How do you grip a surface that is part helix and part highly charged tail? That is the problem posed by this site on the HTH-type transcriptional regulator SinR from Eubacteriales, where tyrosines lie beside a loop of mixed acids and bases. Our binder is an antibody Fv, numbered sequentially along each chain. All structures and binding outcomes here are computed, with no measurements behind them.

Target: MGNYTRYYNIIGENIAYYRKKKHLTQEGLALKANISRVHISHIEAKNVHKAPSLDILFRLCDILDIEPYQLFKEREDM

Starting antibody: VH: EVKLDETGGGLVQPGRPMKLSCVASGFEFRKHSMNWVRQSPEKGLEWVAQIGDFDFGGETYYSDSVKGRFTISRDDSKSSVYLQMNNLRAEDMGIYYCTSFDEKNHYWGQGTLVTVSA VL: DVVMTQTPLSLPVSLGDQASISCRSSQSLLNSIGDYRLHWYLQKPGQSPKLLIYKASNRASGVPDRFSGSGSGTDFTLKISRVEAEDLGVYFCSQTVQFPKTFGGGTKLEIK

Here is the predicted structure of the unmutated complex.
Amino acid sequence: MGNYTRYYNIIGENIAYYRKKKHLTQEGLALKANISRVHISHIEAKNVHKAPSLDILFRLCDILDIEPYQLFKEREDM
Amino acid sequence: EVKLDETGGGLVQPGRPMKLSCVASGFEFRKHSMNWVRQSPEKGLEWVAQIGDFDFGGETYYSDSVKGRFTISRDDSKSSVYLQMNNLRAEDMGIYYCTSFDEKNHYWGQGTLVTVSA
Amino acid sequence: DVVMTQTPLSLPVSLGDQASISCRSSQSLLNSIGDYRLHWYLQKPGQSPKLLIYKASNRASGVPDRFSGSGSGTDFTLKISRVEAEDLGVYFCSQTVQFPKTFGGGTKLEIK
């Protein structure tokens, strides 16, 4: 079984980053994405072993007005 | 391959301005943050400023020693980063390197010398 | 600010010796995604620094396997298993876990 936690941490950090740039709370983003705030919280959390679905990730990209590659990009200050 | 080429250094009197330029090639410039790092015998290597890439809003960061006096900027169409240095002090003297760090690669230019002398 | 302390300041060696350089930080260099953001550079005379090791233990492209990095938390080590003439110069560690980015004071590797 592969350990992909590092990549999930990067995705979560980027979702939180772009969400804050749009001045959205986790609840606000959850409402726009038609999922629970708890689900957004889990996506943004550190060291989660369960991947979010691609459909959810693409939906979040549309809402945040970003391309999918931006979810995987490491910031120098991350 | 990857090249960072700094220009604009030289001799400047205290209190005067100077502008450094760095032209990059060999990588996708607009997707990388850029930094200035300086080196002096007294203080060694000292990070000066960073400007983020387009994907992360081009945010700027400065060391406390230069904040308010220096401005970092970039022009992605020219693959260039700049450092506008105002009100130069003796402690700003040194070799200024243009740098770009990604996960696996930390590129440094050859540096440009800034001498601050009355 | 994160203070980076290198020891020794000067390390005289004979060619073929093993060399070990220490870098200690005033606080943990573990970042939010699980990396130790500690890097090692070599600066040869008249040159700019060049990356040897990134994120504590990863060799940069083209760096010989006689260079190895290790450590965690606040305590990091660069080892050279057999020093060659091209290895001489000043070694720097740096951290990029938080602003301002900071560097160690350097360790000069030289022939005794």

## Design 1: A larger ring

Is binding tighter or looser after changing heavy-chain Gln50 to Asn and Phe56 to Trp?

Result: Neither, really, by prediction. Trp56 keeps the old ring's packing on target Tyr17, Lys73 and Arg75 but loses Tyr18. Position 50 is marginal either way. A larger aromatic seems tolerated, but the starting antibody remains the running best.

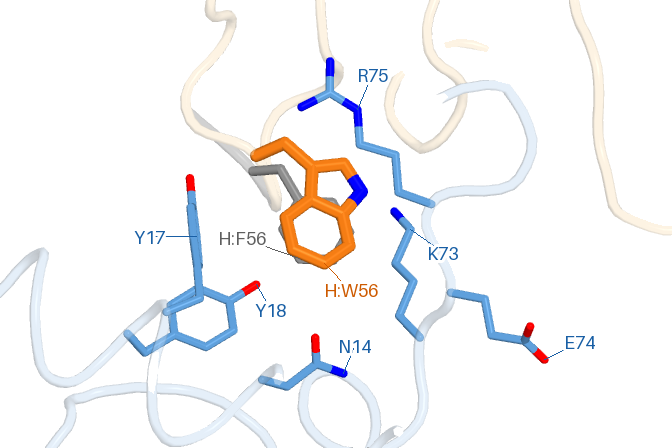
Heavy-chain Phe56 to Trp near target Tyr17, Lys73 and Arg75, with the old side chain gray, the new orange and the target blue. In every panel, a dashed line is a polar contact in that particular model; the description keeps to bonds found in a majority of the models.

## Design 2: Polar positions

Would changing heavy-chain Ser33 to Gly, Asn35 to Tyr and Asp55 to Arg give a better binder?

Result: No, a far worse one is predicted. Ser33 and Asn35 originally hydrogen-bond to target Glu76, while Asp55 pairs with target Lys73. Arginine might repel that lysine, but the variant has no reliable pose and blame cannot be assigned.

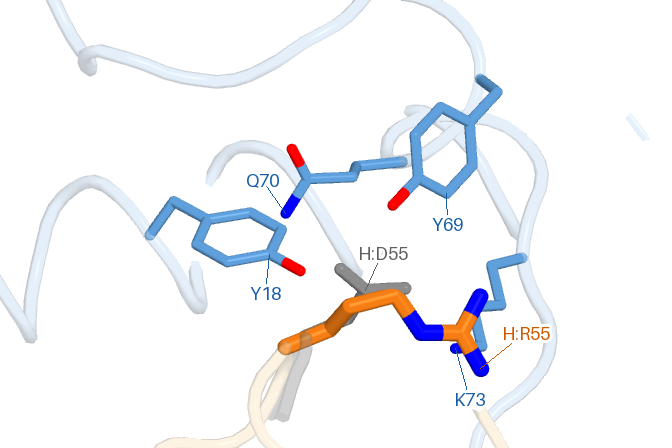
Heavy-chain Asp55 to Arg, laid onto the earlier pose, near target Tyr69 and Lys73.

## Design 3: Ring to amide

After changing light-chain Tyr36 to Gln, how well does the antibody bind?

Result: About as well as before, by prediction. Neither side chain steadily touches the target, which probably explains the indifference. Tyr36 stays.

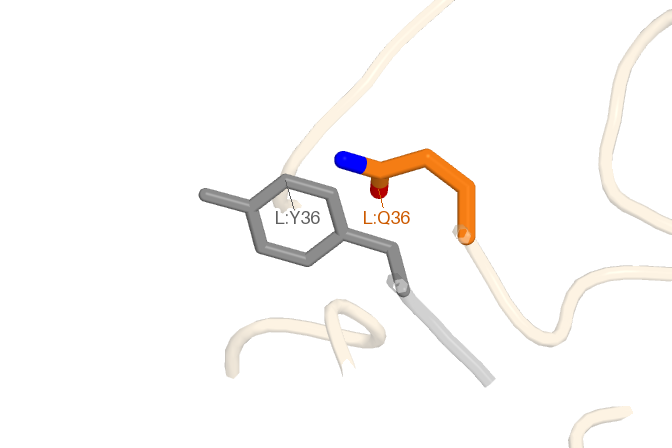
Light-chain Tyr36 to Gln, with no target residue close enough to draw.

## Design 4: A charge reversal

With light-chain Asp35 to Lys and Phe99 to Asn, does the antibody hold on as well?

Result: No, it is expected to hold less well. Asp35 forms a salt bridge with target Arg6, and Phe99 rests against target Asp77. The replacements remove both the matching charge and the ring. Either could matter, and the new pose is too uncertain to say.

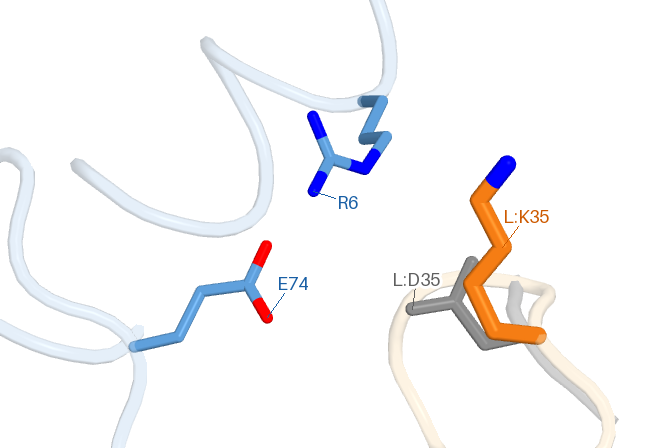
Light-chain Asp35 to Lys near target Arg6 and Glu74.

## Design 5: The third heavy-chain loop

Tighter or looser after heavy-chain Phe101 to Trp and His106 to Arg?

Result: Predicted tighter. Phe101 packs only on target Glu76, whereas Trp101 also covers Glu74 and Arg75. Arg106 makes a salt bridge to target Glu76 where histidine had no stable contact. Broader packing and charge pairing may both help, and the pair enters the running best.

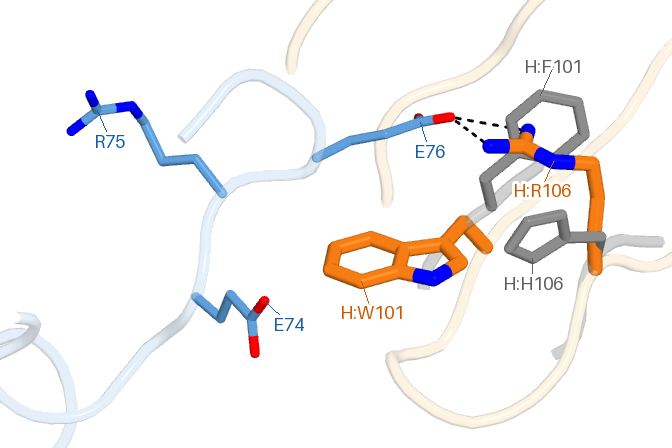
Heavy-chain Phe101 to Trp and His106 to Arg beside target Glu74, Arg75 and Glu76.

## Design 6: Glycine to aromatic

Does heavy-chain Gly57 to Phe make a better binder?

Result: Yes, a better one in the prediction. Glycine only grazes target Tyr17, while the new ring lies against Tyr17, Tyr18 and Lys21. Heavy-chain Glu59 also regains a salt bridge to target Lys21 that lapsed in Design 5. This lone replacement probably works by covering exposed aromatic surface, and it carries forward.

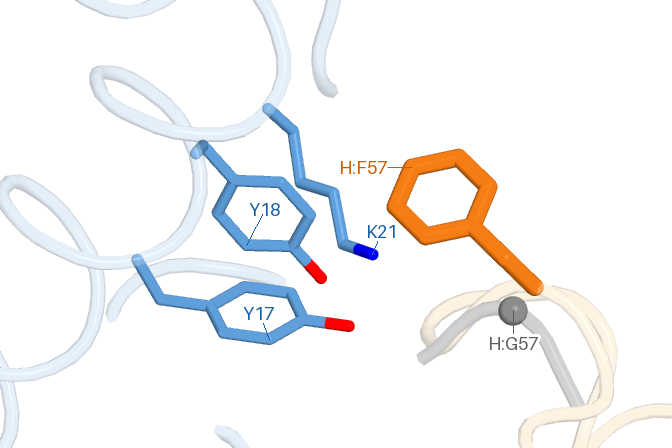
Heavy-chain Gly57 to Phe beside target Tyr17, Tyr18 and Lys21.

## Design 7: Amides near the tail

How is binding after heavy-chain Trp101 to Asn and Glu103 to Ala, plus light-chain Thr96 to Asn?

Result: Predicted to be weaker. The new asparagines hydrogen-bond to the target's tail backbone, and Ala103 removes an acid near target Glu74. However, the tryptophan's packing on target Glu74 and Arg75 disappears, as do the bonds from heavy-chain Ser33 and Asn35 to target Glu76. The gains apparently fail to cover the losses.

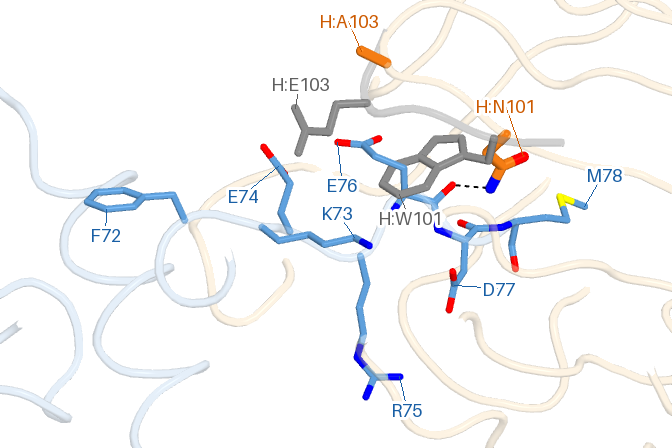
Heavy-chain Trp101 to Asn and Glu103 to Ala near target Glu74 through Met78.

## Design 8: Hydrogen-bond donors

Does the grip hold with heavy-chain Ser33 to Ala, Gly52 to Gln and Phe54 to Lys?

Result: Yes, and it is predicted to improve. Ala33 gives up a hydrogen bond to target Glu76, while Gln52 reaches that residue's backbone, which glycine did not. Position 54 has no lasting contact either way, and heavy-chain Trp101 loses some packing. The contacts do not clearly explain the gain, but all three replacements join the running best.

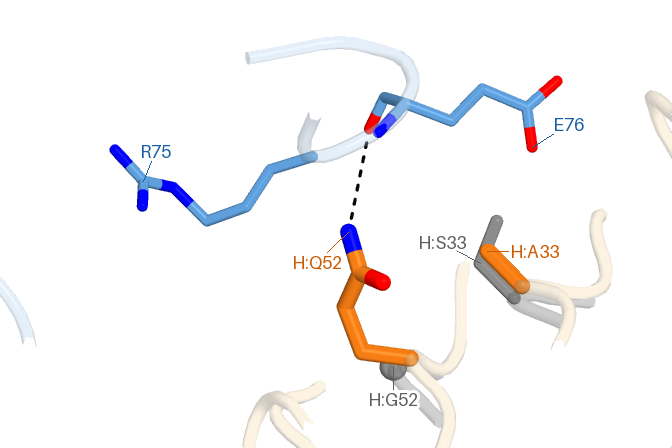
Heavy-chain Ser33 to Ala and Gly52 to Gln near target Arg75 and Glu76.

## Design 9: Ring to charge

Tighter or looser after heavy-chain Phe56 to Lys?

Result: Much looser, as modelled. Phe56 spans target Tyr17, Lys73, Glu74 and Arg75. Lysine keeps Tyr17 and hydrogen-bonds to target Asn14, but loses the loop contacts. Since nothing else is replaced, this suggests the ring matters as a bridge between helix and tail.

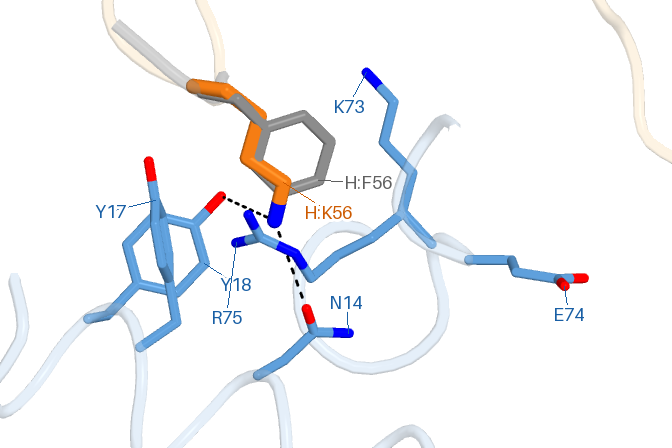
Heavy-chain Phe56 to Lys near target Asn14, Tyr17 and Lys73.

## Design 10: The first light-chain loop

Would light-chain Ser32 to Phe and Asp35 to Gln improve the binder?

Result: No, predicted binding is worse. Phe32 trades a hydrogen bond to target Glu13 for packing on Asn9, Glu13 and Lys46. Gln35 loses the salt bridge to target Arg6. That echoes Design 4, although neither design isolates the aspartate.

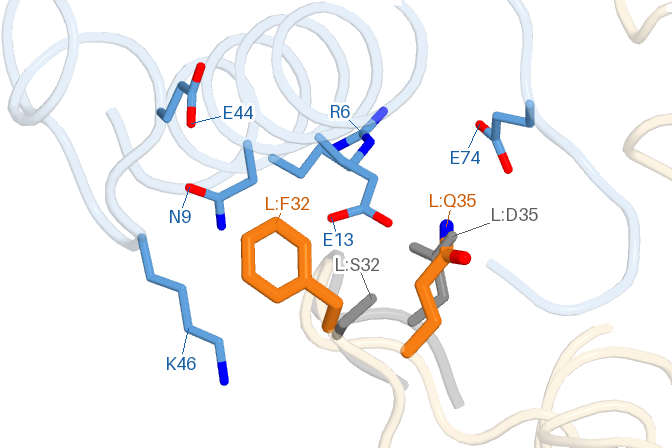
Light-chain Ser32 to Phe and Asp35 to Gln near target Arg6, Glu13 and Lys46.

## Design 11: Arginine and proline

How well does it bind after heavy-chain Gln50 to Arg and Phe56 to Pro?

Result: Far less well, by prediction. The antibody shifts on the target. Position 50 swaps hydrogen bonds to target Glu76 and Asp77 for one to the Met78 backbone, and Pro56 merely brushes target Asp65. Losing the ring plausibly unseats the loop, though arginine may contribute.

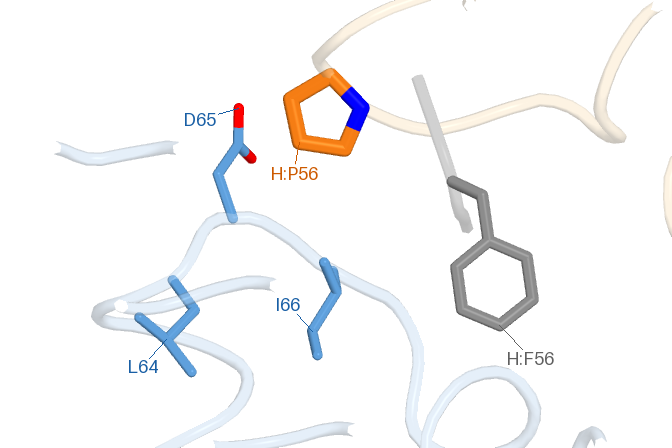
Heavy-chain Phe56 to Pro near target Asp65, with the old binder laid onto the new pose.

## Design 12: Valine and tyrosine

Does it still hold on with heavy-chain Phe56 to Val and light-chain Arg37 to Tyr?

Result: No, a much weaker hold is predicted. No dependable pose emerges. Valine is probably too short to reproduce the ring's packing, and tyrosine cannot replace the salt bridge from Arg37 to target Glu74.

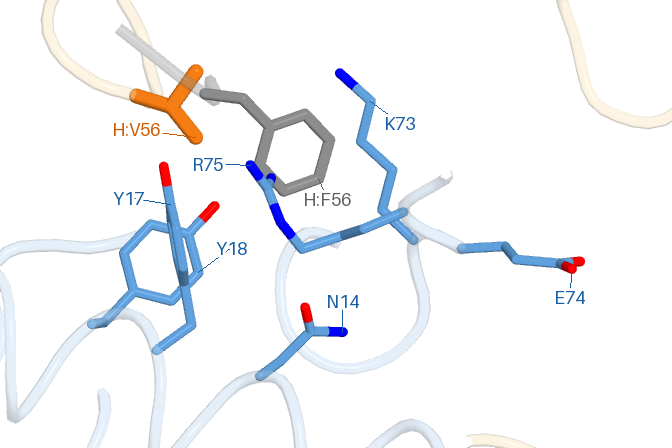
Heavy-chain Phe56 to Val near target Tyr17, Lys73 and Arg75.

## Design 13: Aliphatic side chains

Tighter or looser after heavy-chain Phe56 to Leu, with light-chain Ile33 to Ala and Thr96 to Asn?

Result: Predicted far looser. Besides removing the ring, this alters Ile33, which packs on target Arg6 and Ile10, and Thr96, which packs on target Asp77. Hydrophobicity alone may not suffice at position 56, but several replacements and an uncertain pose leave that open.

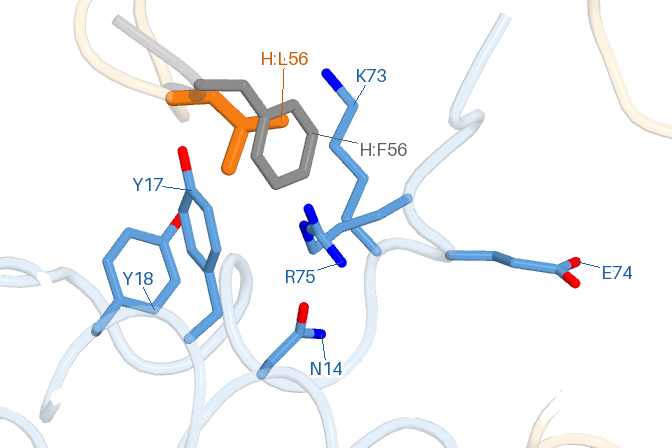
Heavy-chain Phe56 to Leu near target Tyr17, Lys73 and Arg75.

## Design 14: Removing a charge

Would heavy-chain Lys31 to Met give a better binder?

Result: No, an equivalent one is expected. Methionine packs on target Tyr69 where lysine hydrogen-bonds, and the backbone bond to target Lys73 survives. The charge seems dispensable, but the running best keeps Lys31.

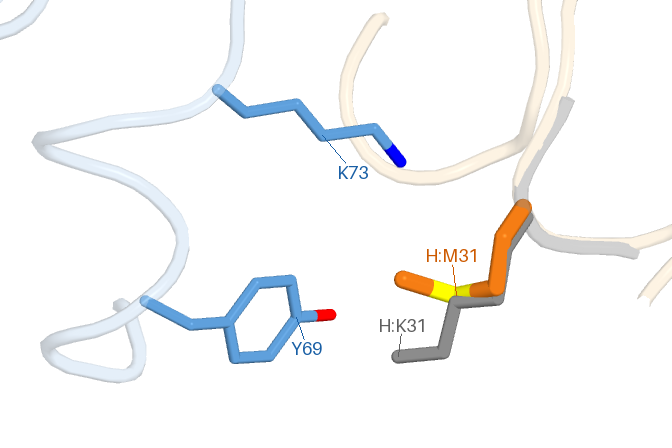
Heavy-chain Lys31 to Met beside target Tyr69 and Lys73.

## Design 15: Neighboring positions

How well does it bind after light-chain Asn31 to Gly and Ser32 to Lys?

Result: Better than before, by prediction. Position 31 only skims target Met78 either way. Lys32 replaces serine's hydrogen bond to target Glu13 with packing on Glu13 and Met78, plus a backbone-to-backbone bond with Met78. Heavy-chain Trp101 also recovers its broader packing. Glycine may help the loop adjust, though credit cannot be divided. Both replacements are kept.

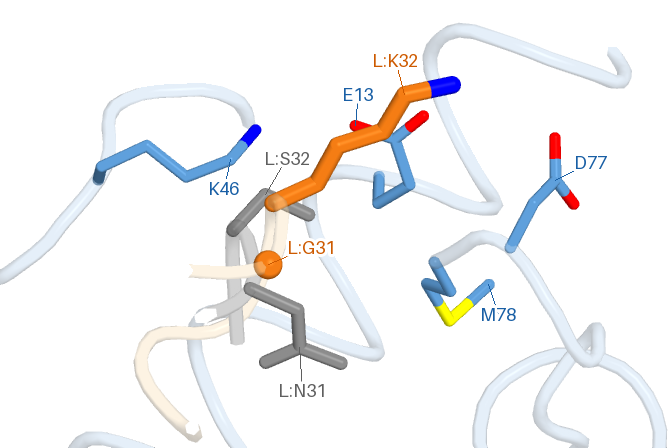
Light-chain Asn31 to Gly and Ser32 to Lys near target Glu13 and Met78.

## What this target wants

Design 15 is the overall best, with a confidently modelled interface and far better predicted binding than the start.

Its sequence: VH: EVKLDETGGGLVQPGRPMKLSCVASGFEFRKHAMNWVRQSPEKGLEWVAQIQDKDFFGETYYSDSVKGRFTISRDDSKSSVYLQMNNLRAEDMGIYYCTSWDEKNRYWGQGTLVTVSA VL: DVVMTQTPLSLPVSLGDQASISCRSSQSLLGKIGDYRLHWYLQKPGQSPKLLIYKASNRASGVPDRFSGSGSGTDFTLKISRVEAEDLGVYFCSQTVQFPKTFGGGTKLEIK

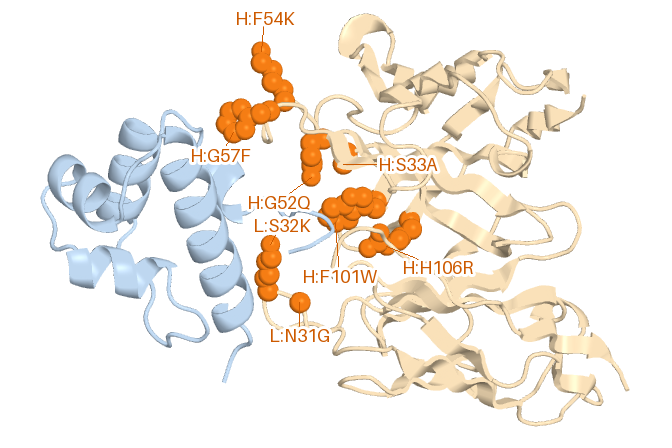
The final complex, with the target pale blue, the binder pale orange and the changed side chains as orange spheres.

Above all, the predictions favor aromatic rings at heavy-chain 56 and 57, against target Tyr17 and Tyr18. They also favor heavy-chain Trp101 across the target's tail, introduced together with Arg106.

Around those rings, the favored design matches charges. Heavy-chain Asp53 and Asp55 meet target Lys73, heavy-chain Glu59 meets target Lys21, and light-chain Asp35 meets target Arg6. Heavy-chain Arg106 and light-chain Lys101 pair with target Glu76, while light-chain Arg37 and Lys55 pair with target Glu74. Light-chain Lys32 and Ile33 add packing on both helix and tail.

Heavy-chain 31 and light-chain 36 appear more forgiving. The predictions argue against non-aromatic residues at heavy-chain 56 and, less conclusively, against removing the acids at heavy-chain 55 and light-chain 35.